Scientist: The target is PTS sugar transporter subunit IIA from Calditrichota, possibly a single domain of it: MRLDDYLDASLIDMNLKDGTKFEVIEALLDRLVAAGKVQDRERALHDVIEREKYLSTGFENGLAVPHAKTEAVSEMAMAFGLNRKGIDFDSLDGKPTHFVFLLLSPMHTGGPHIQILALIARNFQKPEIVERFRKASSVEEVIELLKAFK

The starting binder is a nanobody, numbered sequentially along its chain: QVQLQESGGGTVQPGGSLKLSCSAAPEGFDSDQMVGWFRQAPGQEREFVAGILLLFDVTYYADSVKGRFTISRDNAMNAVYLQMNSVKAEDTAVYYCAASGRYRRIREPSGYDYWGQGTQVTVSS

Backbone model:
């Protein structure tokens, strides 16, 4: 599984806006909309907001992975954002979130949906990876880090 | 209502291994639960040992056990395990399994809704 296959410069926000976790999710969704990945913006937004309300996706070490299966996409689509100040994602360690991966998948998607989320979460348990993401200053740096995920 | 049962406790020599199990009755664990292992020595507060997000198979460990203990689950979500390797005297404690249907504060006892009765692990020569 290669995360860099799902992300390009248009889908990476190096200056993700401040706001509530729901406003941040909306901002990343709008990148997917602008890239033509989402057929029904309001449906996608509703589905991911409801999923986040059901079970928070704020993990430790500043990571959040908001996600949903939705009829609003025809293929899996992902956006990433980096926020320096920190966002309250109701995370596992009670600390602010800085790295947000939004994943939308078609309703029938099985294993690949979960595999991508698990890969991201596993790599953000590595202190050296977290530190490099924290210091990343360009889209190219983010893409290089994603290529190394195992 | 979910009831947790630990098993596998006992006496083990320093440097040895022991495997703990936690089962959830009556229907096993839901995949959207988090499960944690905690331990408590006499006169001390419960401390976090390891935790797992069942849906993602993502694991977390206290620094004192990293590299020595492994938390895992069976594929059917009937049990969660704690494999204890290279055990030390300081690992002597009652070990508790805990579960919550909400991903929050995985390292803190207050993050968990259900608790087992505990199983004793004693590390002695």
């Amino acid at each position: 599984m290669r995360l860099d296959d799902y992300l390009d410069a248009s889908l990476i926000d190096m200056n993700l806006k401040d706001g509530t976790k729901f406003e941040v999710i909306e901002a990343l969704l709008d990148r997917l909309v602008a890239a033509g990945k989402v057929q029904d913006r309001e449906r996608a937004l509703h589905d991911v907001i409801e999923r986040e309300k059901y079970l928070s996706t704020g993990f430790e070490n500043g990571l959040a992975v908001p996600h949903a299966k939705t009829e609003a996409v025809s293929e899996m689509a992902m956006a990433f954002g980096l926020n320096r100040k920190g966002i309250d994602f109701d995370s596992l360690d009670g600390k602010p979130t800085h790295f947000v991966f939004l994943l939308l998948s078609p309703m029938h998607t099985g294993g690949p949906h979960i595999q991508i989320l698990a890969l991201i979460a596993r790599n953000f348990q590595k202190p050296e990876i977290v530190e490099r993401f924290r210091k990343a200053s360009s889209v190219e740096e983010v893409i290089e880090l994603l290529k190394a995920f195992k | 209502q979910v009831q947790l049962q630990e098993s596998g406790g006992g006496t083990v020599q320093p440097g040895g291994s022991l495997k703990l199990s936690c089962s959830a009755a009556p229907e096993g664990f839901d995949s959207d639960q988090m499960v944690g292992w905690f331990r408590q020595a006499p006169g001390q507060e419960r401390e976090f040992v390891a935790g797992i997000l069942l849906l993602f198979d993502v694991t977390y460990y206290a620094d004192s056990v990293k590299g020595r203990f492994t938390i895992s689950r069976d594929n059917a979500m009937n049990a969660v395990y704690l494999q204890m390797n290279s055990v030390k005297a300081e690992d002597t404690a009652v070990y508790y399994c805990a579960a919550s249907g909400r991903y929050r504060r995985i390292r803190e006892p207050s993050g968990y809704d259900y608790w087992g009765q505990g199983t004793q692990v004693t590390v002695s020569s």

Where does it sit?

Colleague: Its CDR loops meet the target's loops around L55, F59, E60 and L92, strand residue H67, and helical residues including Y54 and the stretch from I114 to Q125. Every structure and binding outcome here is computed, not measured.

Scientist: Would you expect S31L, in the binder's CDR1, to destabilise the complex?

Colleague: Yes, it is likely destabilised. The serine has no consistent target contact, and the leucine variant cannot be placed reliably, so contacts don't explain the loss.

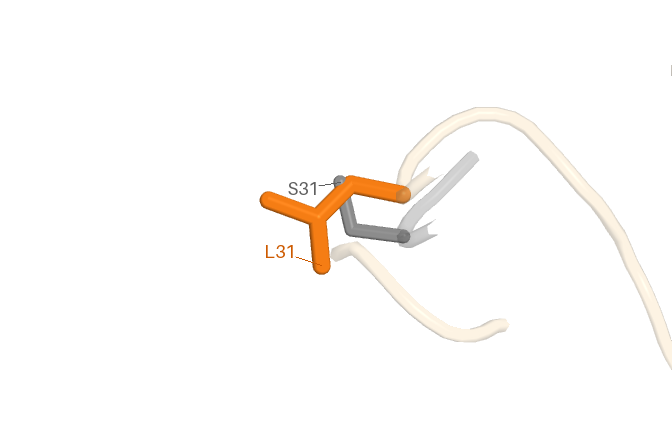
S31L has no target residue near enough to draw; close-ups show old side chains in gray, new ones in orange and target residues in blue. These views use one predicted model apiece and draw its polar contacts as dashes; the text follows the consensus of the predictions, so the two can differ.

Scientist: Claim: Y60F in CDR2 with G101D in CDR3 beats the running best. Agree?

Colleague: Disagree; predicted binding is worse. Y60 rests against target E60 and L92, while G101 grazes target L55. The variant's position is uncertain, and either the missing hydroxyl or the added charge could be responsible.

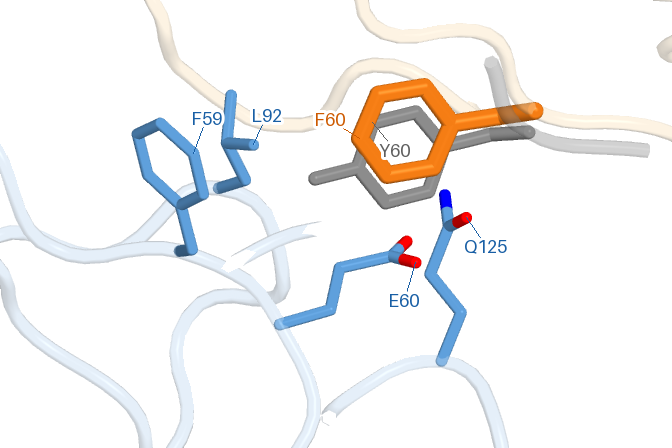
Y60F with target F59, E60, L92 and Q125.

Scientist: Is D32V, in CDR1, an upgrade?

Colleague: No, a large predicted downgrade. D32 hydrogen-bonds to target Y54, which valine's side chain cannot do. No dependable arrangement emerges, suggesting that this polar link helps anchor the loop.

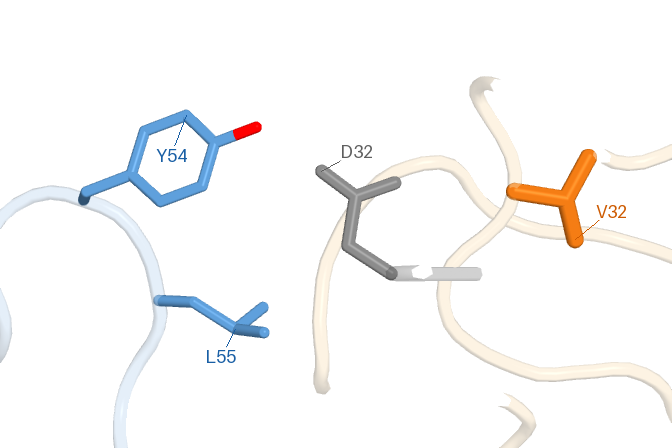
D32V, overlaid on the earlier pose, with target Y54 and L55.

Scientist: Would Y60L with R104K, in CDR3, destabilise the complex?

Colleague: Likely so, and its geometry is unresolved. Leucine replaces the flat ring beside target E60 and L92, while lysine keeps the charge of an arginine that only brushes L92. I suspect the ring, but the changes aren't separated.

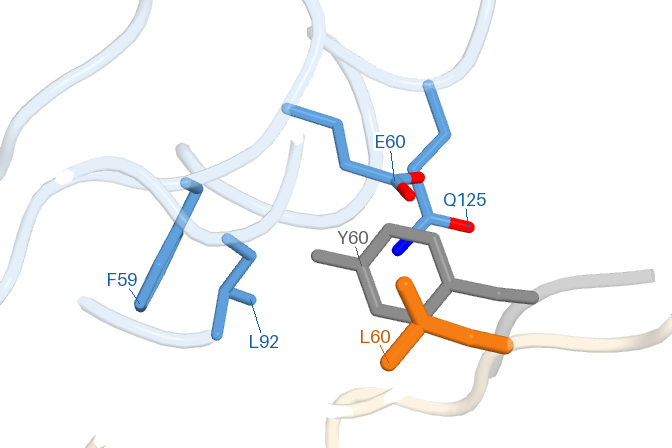
Y60L with target F59, E60, L92 and Q125.

Scientist: Suppose I claim that L53F in CDR2 with R104D binds better.

Colleague: I disagree; it is modelled as worse, with no trustworthy placement. L53 nestles against target F59 and L92, where a ring may be too bulky. The charge reversal at 104 could also matter.

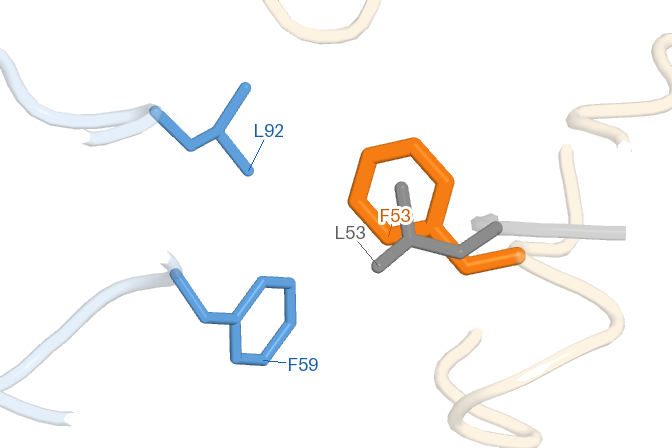
L53F with target F59 and L92.

Scientist: Is I106G, in CDR3, an upgrade?

Colleague: No, predicted binding falls sharply. I106 holds target L92 through both a backbone hydrogen bond and nonpolar contact. Glycine removes the side chain and may loosen the backbone, which could explain why the binder finds no settled position.

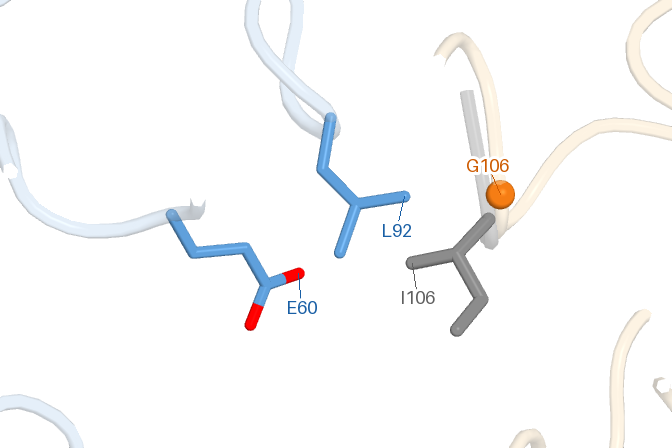
I106G with target E60 and L92.

Scientist: Would you expect Y60S to destabilise the complex?

Colleague: Yes, strongly, and the modelled docking becomes unreliable. Serine offers a hydroxyl but cannot cover target E60 and L92, so the ring seems to be what counts.

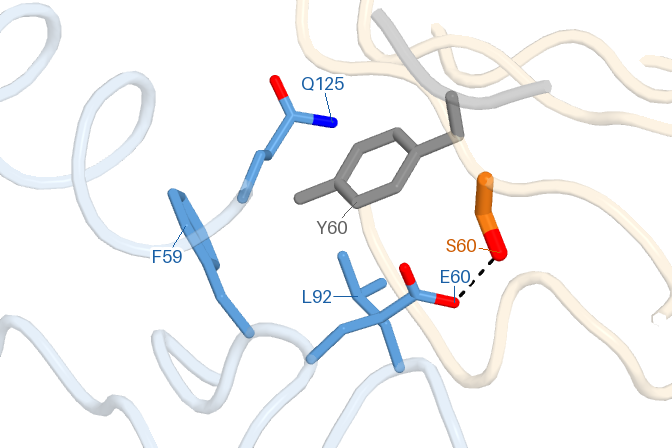
Y60S with target F59, E60, L92 and Q125.

Scientist: Claim: Y60F with R104G is a better binder than the running best.

Colleague: Agreed, it is predicted to bind better, and both changes carry forward. F60 keeps the contacts with target E60 and L92, and G104 still just grazes L92. Binder Y103 gains contact with L92, and R105 trades its backbone bond to L92 for contact with target D93 and G94. Binder V58 slips from target A121. Glycine may let CDR3 resettle, though neither change is isolated.

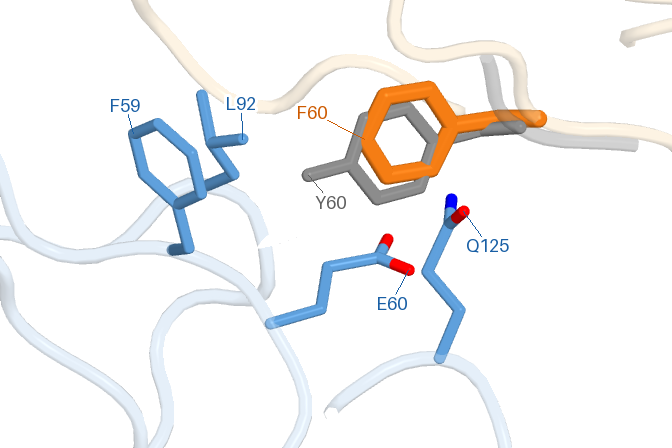
Y60F with target F59, E60, L92 and Q125.

Scientist: Is Y103F with I106V, both in CDR3, an upgrade?

Colleague: No, a steep downgrade in the prediction. Y103 bridges target L55 and L92, and I106 bonds to the L92 backbone. Only a hydroxyl and a methyl are removed, yet no convincing complex forms, and I can't say which matters.

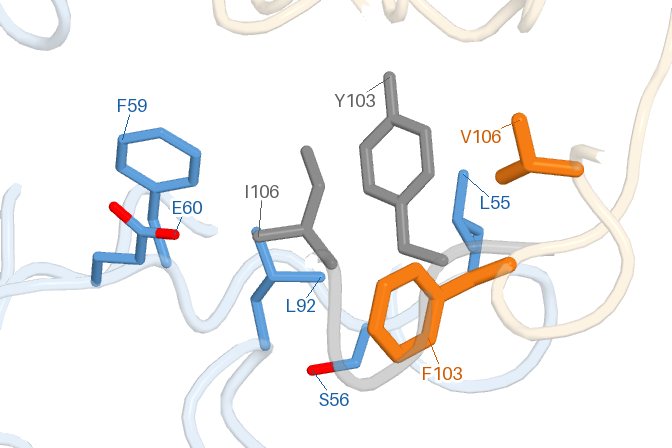
Y103F and I106V with target L55, F59, E60 and L92.

Scientist: Would R102E, in CDR3, destabilise the complex?

Colleague: Yes, it is likely much less stable, with no clear binding geometry. R102 merely skims target L55, so direct contact explains little. The charge reversal may disturb the loop or the wider electrostatics.

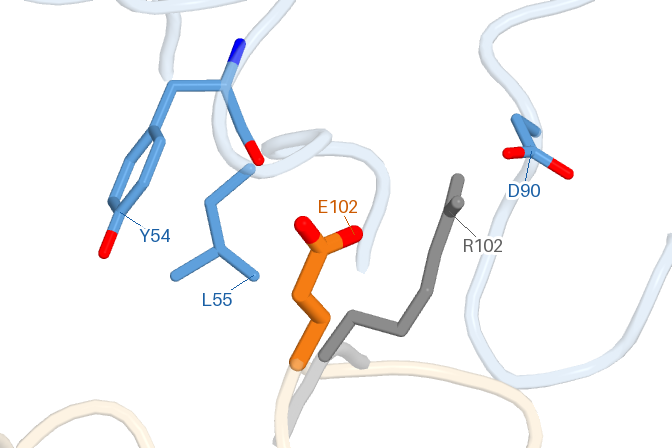
R102E, overlaid on the earlier pose, with target Y54, L55 and D90.

Scientist: Claim: F60R with R107H, in CDR3, binds better.

Colleague: Disagree; it is expected to bind far worse and can't be positioned with confidence. F60 lies against target E60 and L92, and R107 forms a salt bridge with E60. Histidine is shorter and mostly neutral, and arginine at 60 apparently can't compensate, though either change could do the damage.

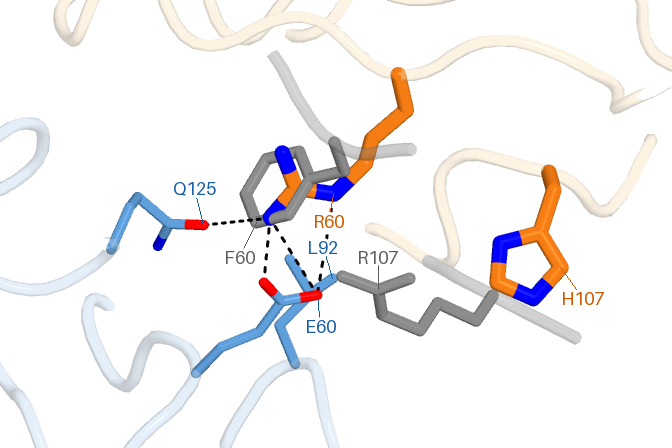
F60R and R107H with target E60, L92 and Q125.

Scientist: Is V58L, in CDR2, an upgrade?

Colleague: Yes, a large predicted upgrade, and it joins the running best. Valine only skirts target A118, A121 and Q125. Leucine reaches F59, A121, R122 and Q125, plausibly filling a gap between the target's loop and helix. Binder D32 also settles against target Y54 and L55, while binder L53 loses contact with L92.

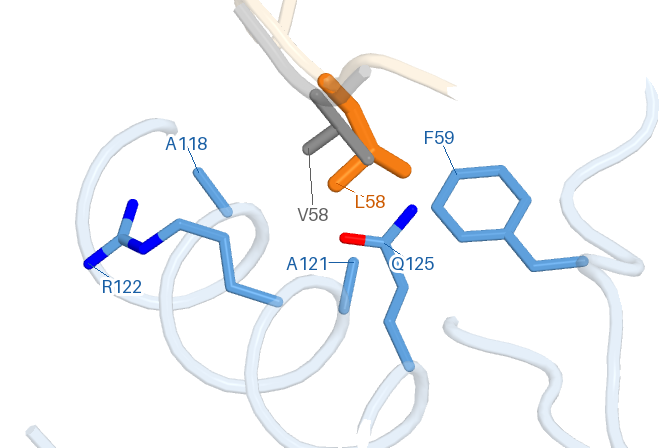
V58L with target F59, A118, A121, R122 and Q125.

Scientist: Would you expect L53V to destabilise the complex?

Colleague: Yes, greatly, by the prediction. Leucine leans on target F59, whereas valine loses that contact and only brushes L92. Binder F56 also loses target I114, and L58 loses R122, so leucine's reach seems to support its CDR2 neighbours.

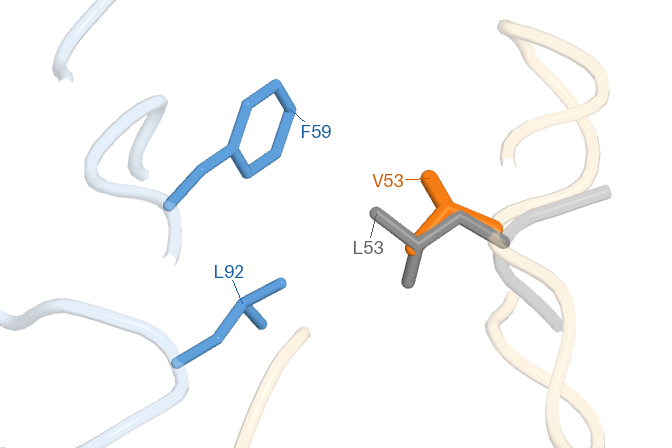
L53V with target F59 and L92.

Scientist: Claim: L53S with T59A, also in CDR2, beats the running best.

Colleague: Disagree; computed binding is far worse, and the placement is doubtful. Serine removes the nonpolar bulk beside target F59. Binder T59 bonds to target Q125 through its backbone, which alanine retains, so I suspect position 53 without being able to prove it.

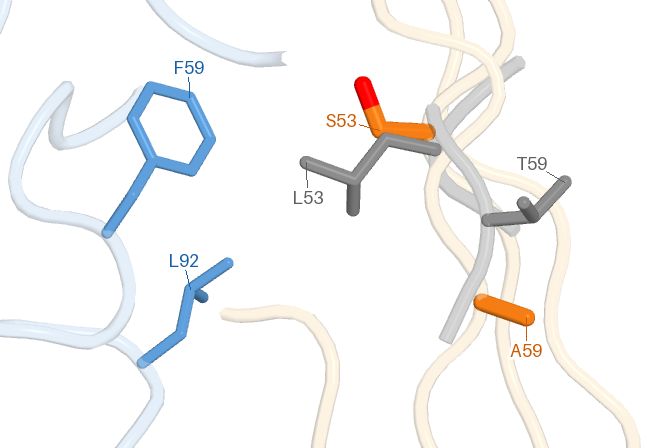
L53S, paired with T59A, beside target F59 and L92.

Scientist: Is F60V an upgrade?

Colleague: No, a major predicted downgrade, with no firm docking. Valine is hydrophobic but probably too small to span target E60 and L92 as the ring does.

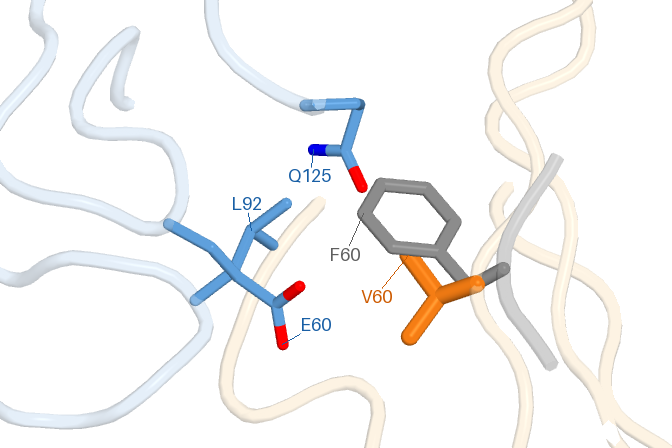
F60V with target E60, L92 and Q125.

Scientist: Would G104Y with I106F destabilise the complex?

Colleague: Yes, likely severely. G104 grazes target L92, and I106 both touches it and bonds to its backbone. Two rings may crowd this spot, but the structure is too uncertain to show that.

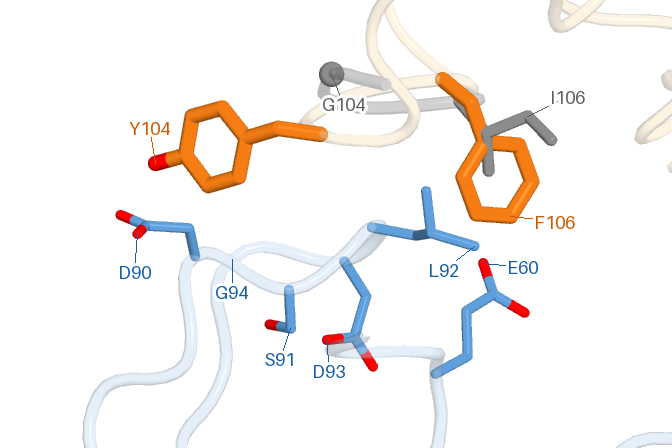
G104Y and I106F, overlaid on the earlier pose, with target E60, S91, L92, D93 and G94.

Scientist: Claim: F56Y in CDR2 with I106L is a better binder.

Colleague: Agreed, predicted binding improves, and both changes are kept. Y56 retains phenylalanine's contacts with target F59, I114 and L117, adds H67 and hydrogen-bonds to R51. L106 holds target L92 as isoleucine does, while binder L58 loses Q125. The new hydrogen bond is a plausible cause, but the changes come together.

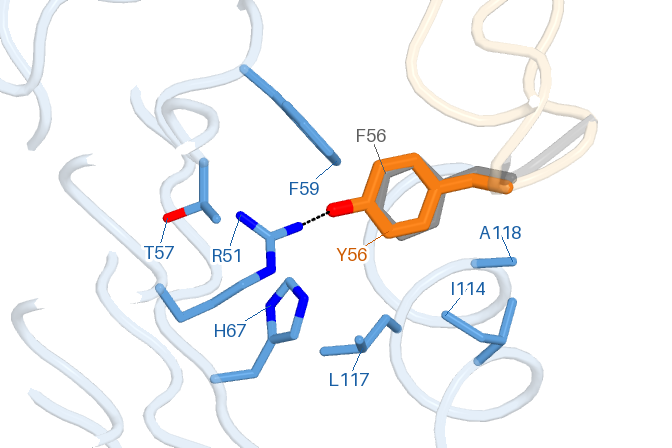
F56Y with target R51, F59, H67, I114 and L117.

Scientist: Is R102W with G104Y an upgrade?

Colleague: No, it is modelled as a large downgrade. R102 lightly touches target K53, Y54 and L55, while tryptophan finds no lasting partner. Y104, like glycine, only skims L92. Binder R105 regains its backbone bond to L92 but loses D93 and G94, so the added bulk seems to shift CDR3 without adding useful contact.

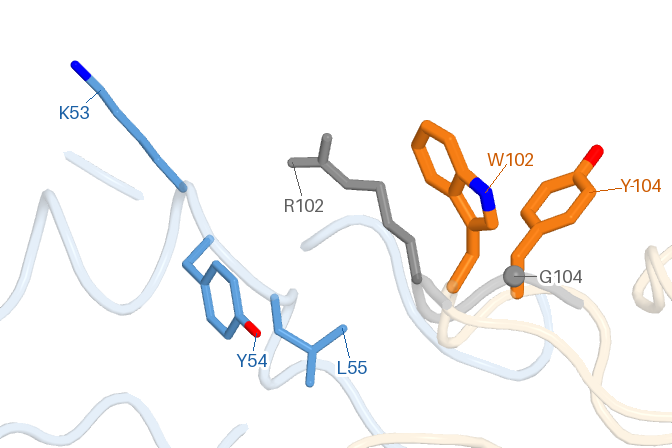
R102W and G104Y with target K53, Y54 and L55.

Scientist: Which design is best overall?

Colleague: The one carrying F56Y, V58L, Y60F, R104G and I106L. It is predicted to bind far better than the start, with a confidently modelled interface: QVQLQESGGGTVQPGGSLKLSCSAAPEGFDSDQMVGWFRQAPGQEREFVAGILLLYDLTFYADSVKGRFTISRDNAMNAVYLQMNSVKAEDTAVYYCAASGRYGRLREPSGYDYWGQGTQVTVSS

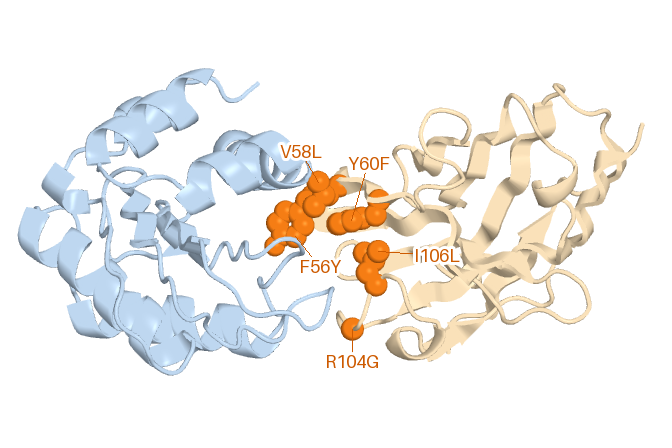
The final complex, with the target pale blue, the binder pale orange and changed side chains as orange spheres.

Scientist: So what does this target want from a binder?

Colleague: The predictions favor nonpolar side chains of the right size around target F59 and L92. That means leucine at binder positions 53 and 58, an aromatic ring at 60, and leucine or isoleucine at 106, with its backbone bonded to L92. Tyrosine at 56 suits a hydrophobic patch edged by target R51. The best design also keeps binder L55 against target I114, Y103 between target L55 and L92, and glycine at 104.

The polar links to preserve run from binder D32 to target Y54, from R107 to target E60, and from the T59 backbone to target Q125. The predictions argue against shrinking 53, 60 or 106, or putting valine at 32, leucine at 31 or glutamate at 102. Extra aromatic bulk at 102, 104 and 106 also fares badly, though only paired changes support that.